Side-chain swaps in a nanobody against thioredoxin

The target was bacterial thioredoxin, a small protein that reduces disulfide bonds.

Target sequence: MSNTVKVTDDTFKAEVLESDVPVIVDFWATWCGPCLQIAPILEELAGEYAGKVKIAKLDSDENPAITAAYGVVSIPTLNFYSGGELVKSIVGGRPKRILVEEIDALLS

Starting nanobody: QVQLVESGGGLVQAGGSLRLSCGASGTSFIIEWMGWYRQASGKQRELVASITDDGITYYADSVKGRFTISRDNAKNTVYLQMNSLKPEDTAVYYCKAAAREGYYNVLYWGQGTQVTVSS

Modelled complex:
Amino acid sequence: MSNTVKVTDDTFKAEVLESDVPVIVDFWATWCGPCLQIAPILEELAGEYAGKVKIAKLDSDENPAITAAYGVVSIPTLNFYSGGELVKSIVGGRPKRILVEEIDALLS
Amino acid sequence: QVQLVESGGGLVQAGGSLRLSCGASGTSFIIEWMGWYRQASGKQRELVASITDDGITYYADSVKGRFTISRDNAKNTVYLQMNSLKPEDTAVYYCKAAAREGYYNVLYWGQGTQVTVSS
């Protein structure tokens, strides 16, 4: 069972904007090498922050409406949502240490 | 900066064929992925077909067996051969491309080309 949550154009509002905890959305695609390289890091973090942060994955090829709505023009992009609002956006892969720092800042 | 230019759209009778082209210019980066989306009036844009630079293809169920995607990597050009066209294939068709830049891919869209299939 994956620790991350699949979200789509149709489920984004309920799973991300209406979430009781902050949500990190990974905009990715199956052919995107850098996207695939960060996927295991996101699985680890989703487990380590279970109950505190939801980590969601949105396939940008299959979900163009949300991808366009948030102006995502590069992948991977990690968008951080809290209280139904986009509060931070990170383009490109990052080491786990950097992502931990960003999640901890979001929760502080 | 990548620019995508679609061509080949038009009016065709049901059962007919069209071939769409999309050329990518303005980059020395590898275009790792190219694809076609369509958007019918009043509907959401949907992925129709795609192809990677090493030839791996995807097709939406609604077009399998009727549409064929191919690309010419030397020209960074993607083609969509559309056979056995139906009125429900009527839409604006958009080209999309992904160019690799280090730790990420940049996504580019074309302006779209209208395909109209009359009954």

The site comprised target W31, C32 and P34, the stretch from S60 to P64, and the V72–P76 loop. Both chains are numbered sequentially, without an antibody numbering scheme. Every structure and binding outcome here was computed, not measured. Each trial was built on the baseline, the best design up to that point.

Trial 1. Introducing K96Y/Y103G/V106W into CDR3 greatly decreased predicted affinity. No reliable pose emerged. Binder K96 had formed a salt bridge with target D61, while Y103 and V106 only grazed the target. Lost charge, a looser backbone or added bulk could each have contributed.

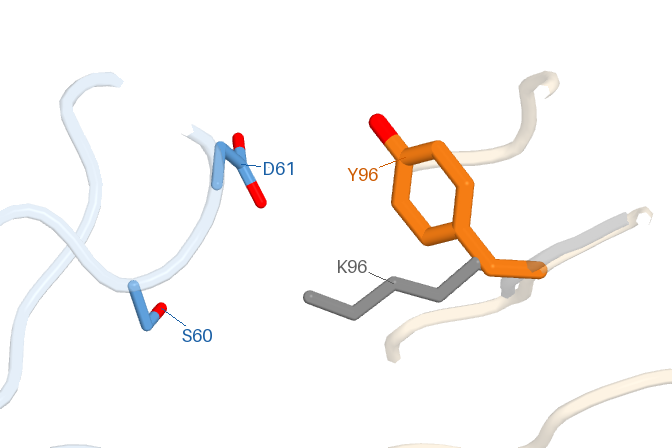
K96Y overlaid on the baseline pose near target S60 and D61, with the old side chain gray, the new one orange and target residues blue. Dashes in these pictures mark polar contacts in a single prediction; only those that persist from model to model count as bonds in the text.

Trial 2. The A98V/Y104F variant showed sharply reduced predicted binding. The model could not place it with confidence. In CDR3, A98 had rested against target W31, and Y104 against target S74, V91 and G92. Valine may have crowded the tryptophan, but its effect was not separated from losing the tyrosine hydroxyl.

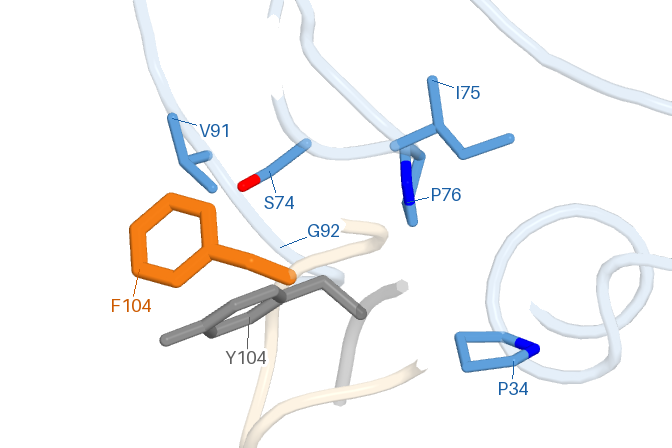
Y104F overlaid on the baseline pose near target S74, V91 and G92.

Trial 3. Following Y104R/L107E, predicted affinity fell far below the baseline. The binding pose was unresolved. CDR3 residue L107 had nestled against target W31, V73 and I75, with a backbone hydrogen bond to V73. Burying a carboxylate among these nonpolar groups would probably be costly, though both swaps could have mattered.

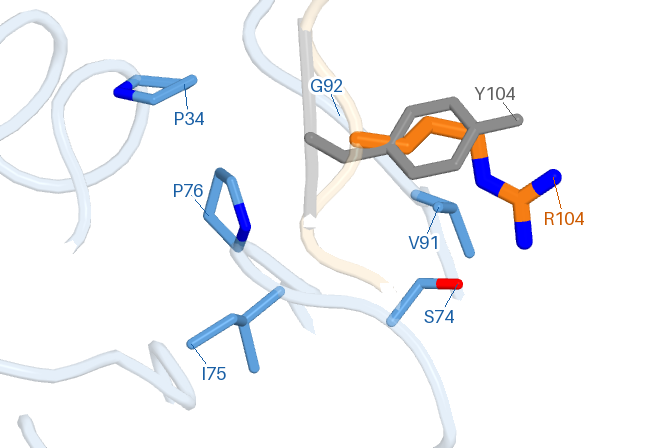
Y104R overlaid on the baseline pose near target S74, V91 and G92.

Trial 4. Y104R alone roughly retained the baseline's predicted affinity. The nanobody adopted a different pose, in which arginine paired with target E102 in place of tyrosine's contacts with S74, V91 and G92. This hinted that L107E had hurt in trial 3, but did not show that arginine suited the original pose. The baseline was kept.

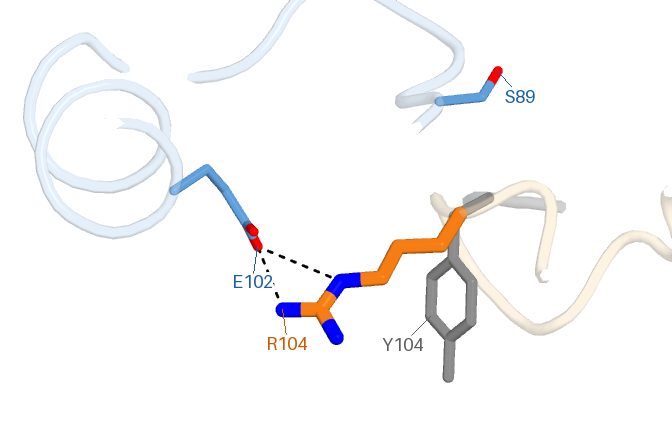
Y104R near target S89 and E102, with the old binder overlaid on the new pose.

Trial 5. The CDR1 variant W33K was judged a worse binder by prediction. Tryptophan had lain against target W31 and D61. Lysine still touched W31 and added a salt bridge to D61, which apparently did not make up for losing the broad, rigid ring.

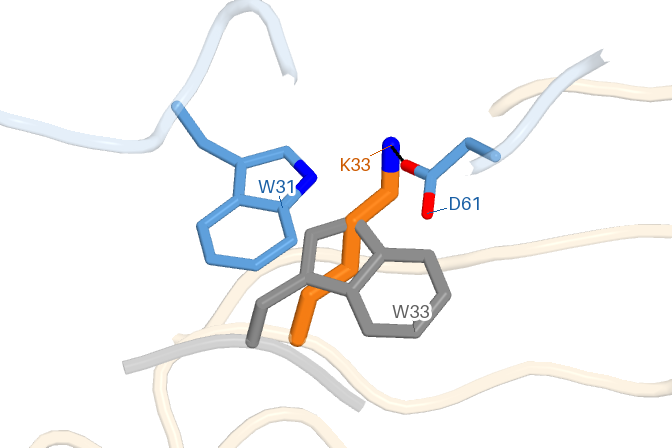
W33K beside target W31 and D61.

Trial 6. Introducing A98S greatly decreased predicted affinity. No dependable pose remained. Alanine's methyl group had met target W31, and serine added only a hydroxyl, suggesting that this spot had little tolerance for extra polarity or size.

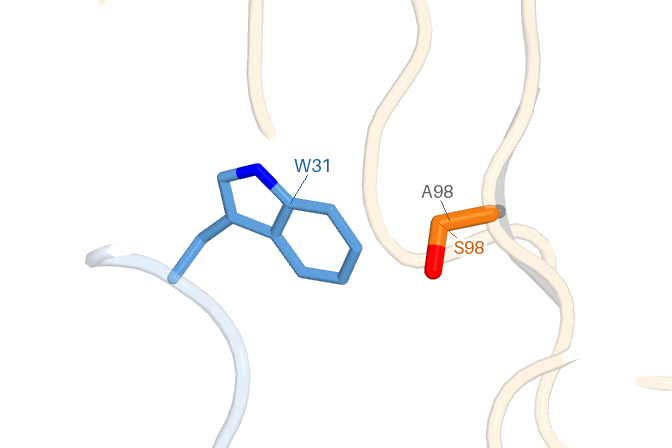
A98S overlaid on the baseline pose beside target W31.

Trial 7. The A98S/Y103L/Y104R variant showed much weaker predicted binding. Its placement was uncertain. The swaps altered the binder's contact with target W31, its light touch near P34 and its packing around S74. A98S had caused a large loss alone, and the other swaps did not rescue it.

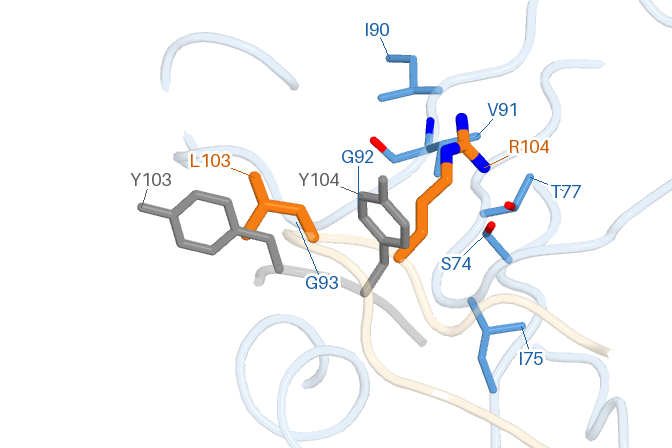
Y104R and Y103L overlaid on the baseline pose near target S74, I75, V91 and G92.

Trial 8. After R100L/Y104D, predicted affinity decreased. The pose could not be assigned reliably. CDR3 residue R100 had leaned on target P34, and Y104 had covered target S74, V91 and G92. Both replacements were shorter and may have left those surfaces uncovered.

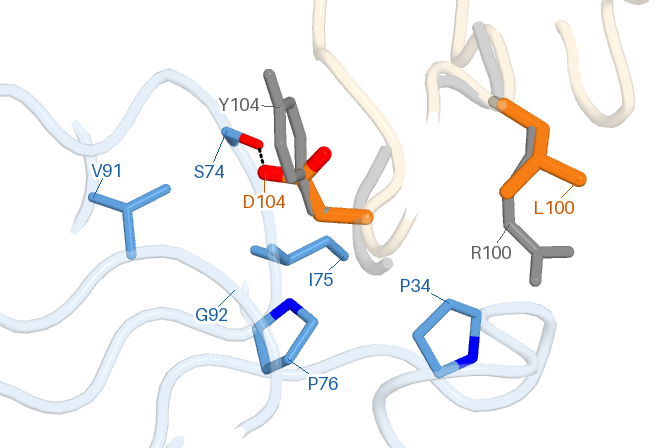
Y104D and R100L near target P34, S74 and V91.

Trial 9. L107F improved predicted affinity greatly over the baseline. Phenylalanine kept leucine's contacts with target W31, V73 and I75 and the backbone bond to V73, and it also reached target S60. The larger ring probably filled this mostly nonpolar patch better. Framework L47 gained contact with target D61, while binder K96 lost its salt bridge there, so that bridge appeared dispensable. This variant became the baseline.

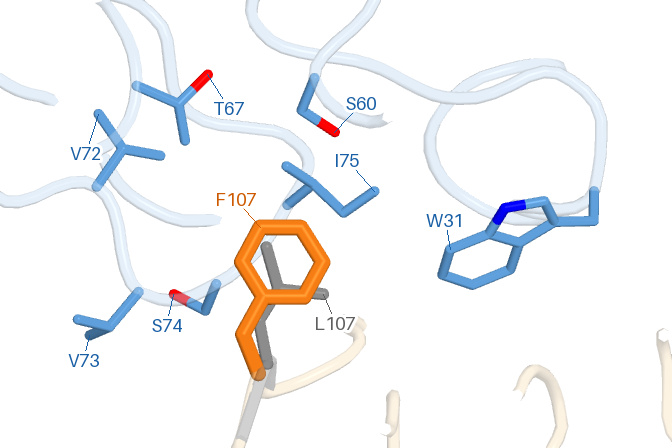
L107F among target W31, S60, V73 and I75.

Trial 10. The R100Y/V106I/F107Y variant was predicted to bind far worse. It had no trustworthy pose. Binder R100 had touched target P34, and V106 had only brushed target V73 and S74. A hydroxyl on the ring at 107 may have fitted poorly in the patch around target V73 and I75, but no swap was isolated.

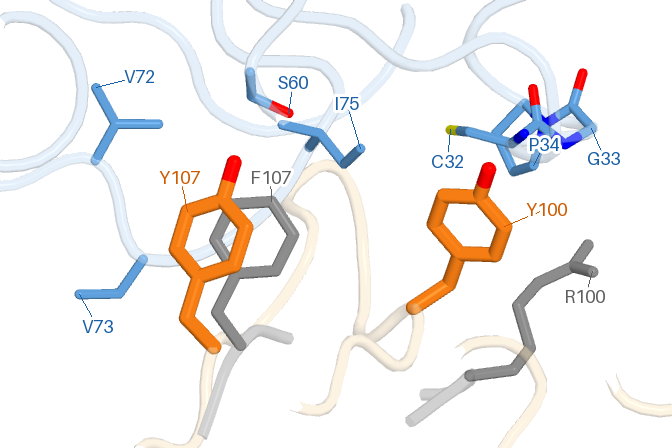
F107Y and R100Y overlaid on the baseline pose near target P34, S60, V73 and I75.

Trial 11. Introducing Y104R into the F107 baseline greatly decreased predicted affinity. As in trial 4, the pose changed and arginine paired with target E102, replacing tyrosine's packing on target S74 and V91. That alternative arrangement had matched the starting design but apparently could not match the improved one.

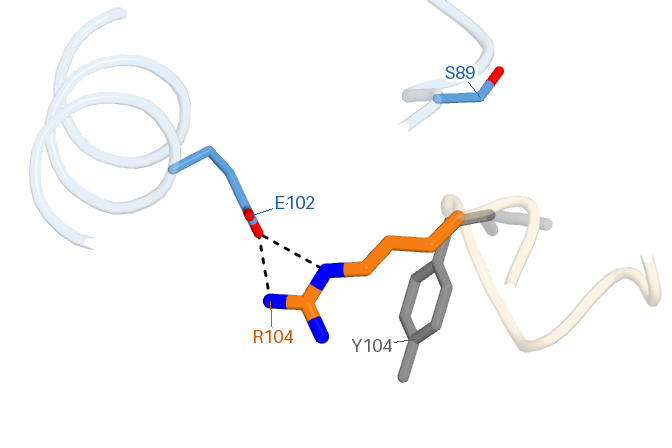
Y104R near target S89 and E102, with the old binder overlaid on the new pose.

Trial 12. The T52V/N105H variant showed improved predicted binding. In CDR2, valine kept threonine's contact with target W31 while replacing a hydroxyl with a methyl. In CDR3, histidine kept asparagine's W31 contact and backbone bond to target I75, and extended to target C32 and P34. Binder E32 gained contact with W31 as F107 lost it. Either swap may have improved packing around the tryptophan, and both were carried forward.

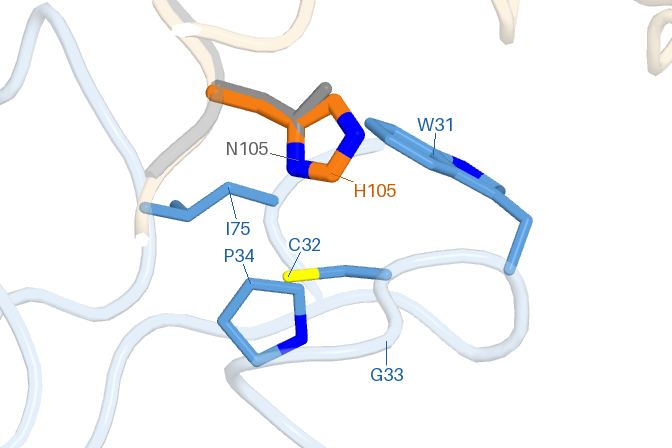
N105H beside target W31, C32, P34 and I75.

Trial 13. With Y104R on this new baseline, predicted affinity dropped steeply. This time no convincing pose appeared at all. Tyrosine had again lain against target S74 and V91, a surface that seemed to suit its ring better than a flexible, charged chain.

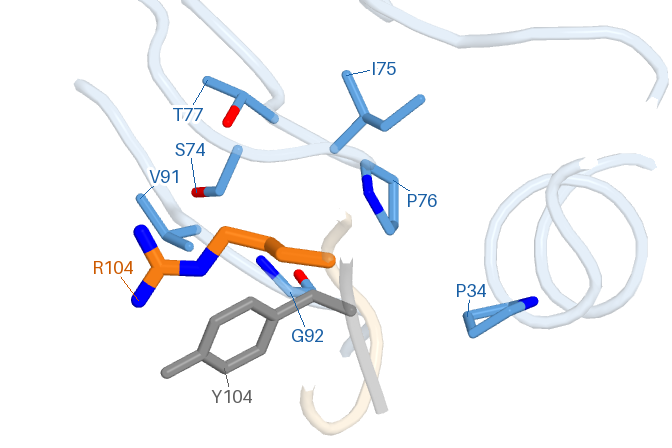
Y104R overlaid on the baseline pose near target S74, P76 and V91.

Trial 14. Y58F/Y104K/F107K left predicted affinity greatly diminished. The model settled on no firm pose. CDR2 residue Y58 had made no lasting contact, whereas Y104 had met target S74 and V91, and F107 target S60, V73 and I75. Replacing those two rings with charged lysines was the likelier cause.

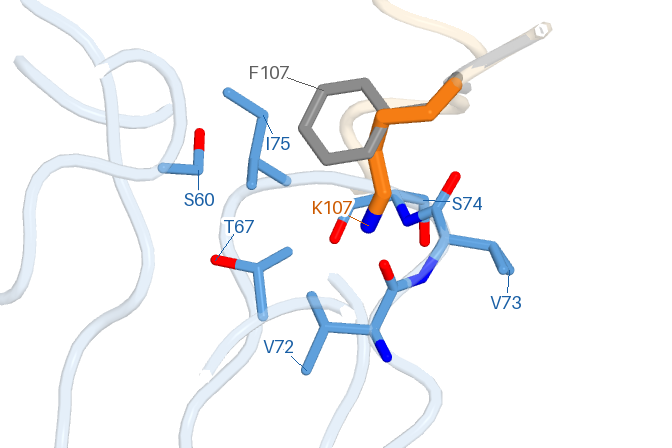
F107K overlaid on the baseline pose near target S60, V73 and I75.

Trial 15. The D53S/Y58K/Y103K variant was judged a better binder by prediction. CDR2 position 53 made no lasting contact before or after, but K58 formed a salt bridge with target E62 where tyrosine had had no steady partner. Binder Y103 had grazed target P34, P76 and G93, and lysine grazed only P34. Binder R100 and H105 lost their packing against P34. The new bridge was a plausible contributor, as was a more positive binder facing an acidic target. All three swaps entered the baseline.

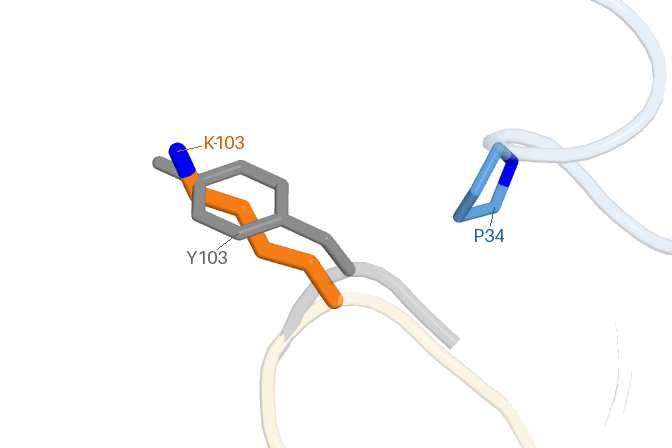
Y103K near target P34.

Trial 16. Introducing Y104W/H105L decreased predicted affinity. Tryptophan only skimmed target P34, S74, I75 and P76, whereas tyrosine had sat firmly against S74. Leucine kept the W31 contact and backbone bond to I75 and added target C32 and P34, while binder R100 regained P34. Looser packing at 104 may have outweighed those gains, but the contacts did not settle it.

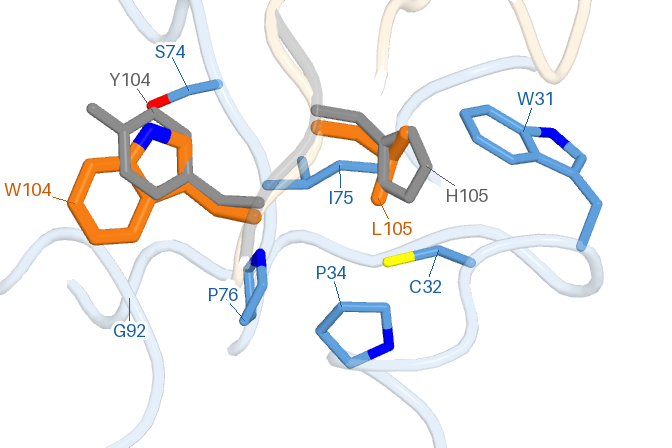
H105L and Y104W near target W31, C32, P34, S74 and I75.

Trial 17. The E32R/K58Y/Y104L variant showed greatly reduced predicted binding. The pose shifted. In CDR1, arginine lost the contact that E32 had made with target W31, and restoring Y58 removed the bridge to target E62. Leucine at 104 still met target S74. The two lost contacts offered a possible explanation, though neither was tested alone.

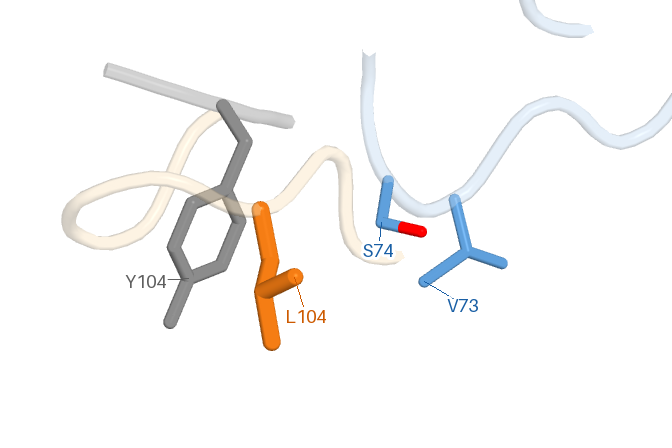
Y104L near target V73 and S74, with the old binder overlaid on the new pose.

Trial 18. Following E32L/F107Q, predicted affinity fell sharply. No pose was well supported. Binder E32 had touched target W31, and F107 had covered target S60, V73 and I75. A polar amide probably suited that patch poorly, although E32L may have shared in the loss.

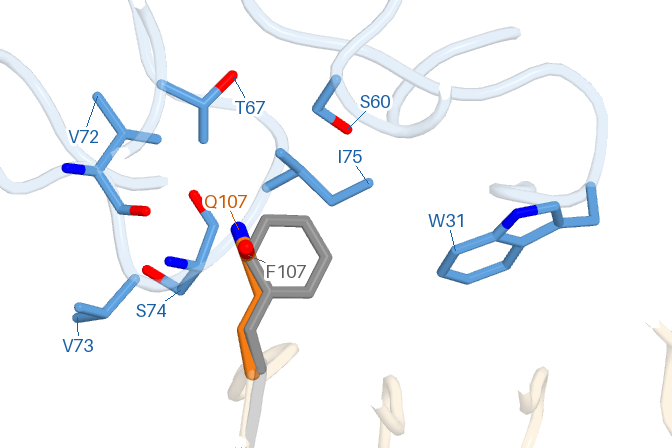
F107Q overlaid on the baseline pose near target S60, V73 and I75.

Trial 19. F107R left predicted affinity far below the baseline. The complex could not be modelled reliably. This single swap replaced the ring against target S60, V73 and I75 with a charged chain, supporting the inference that the patch favored a hydrophobic partner.

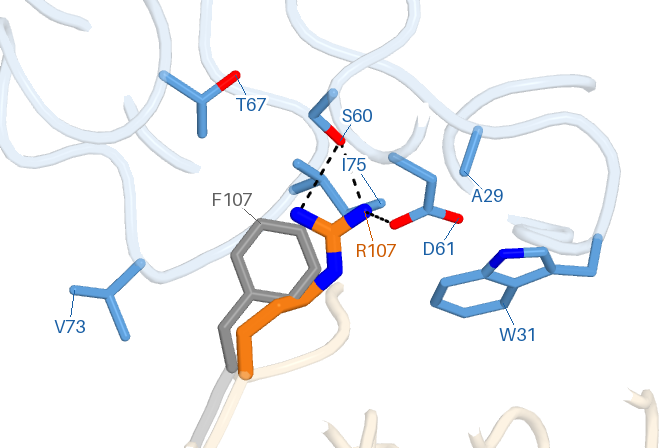
F107R near target S60, D61, V73 and I75.

The best design overall came from trial 15 and carried T52V/D53S/Y58K/Y103K/N105H/L107F. It was predicted to bind far better than the start, with a confidently modelled interface.

Final nanobody: QVQLVESGGGLVQAGGSLRLSCGASGTSFIIEWMGWYRQASGKQRELVASIVSDGITKYADSVKGRFTISRDNAKNTVYLQMNSLKPEDTAVYYCKAAAREGKYHVFYWGQGTQVTVSS

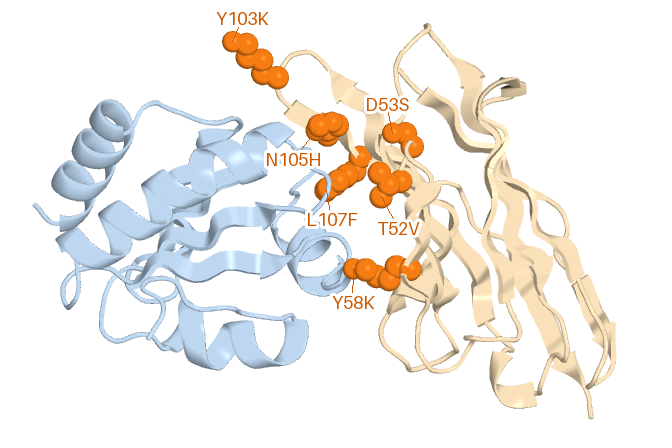
The final complex, with the target pale blue, the binder pale orange and side chains that differ from the start as orange spheres.

The predictions favored phenylalanine at binder position 107, against target S60, V73 and I75, with backbone hydrogen bonds from 107 to V73 and from 105 to I75. Around target W31, they favored an aromatic W33 and a small, nonpolar A98, accompanied by E32, V52 and H105. Target D61 was held by packing and hydrogen bonds from binder W33 and framework Y37, plus packing from L47. Binder Y104 was best left against target S74, and K58 offered a complementary charge to target E62, although it, V52 and H105 were only tested alongside other swaps.

The predictions argued against charged or polar groups at 107, serine at 98, lysine at 33 and, once F107 was present, arginine at 104. A new salt bridge did not improve predicted binding when it came at the expense of an aromatic ring already resting on the target.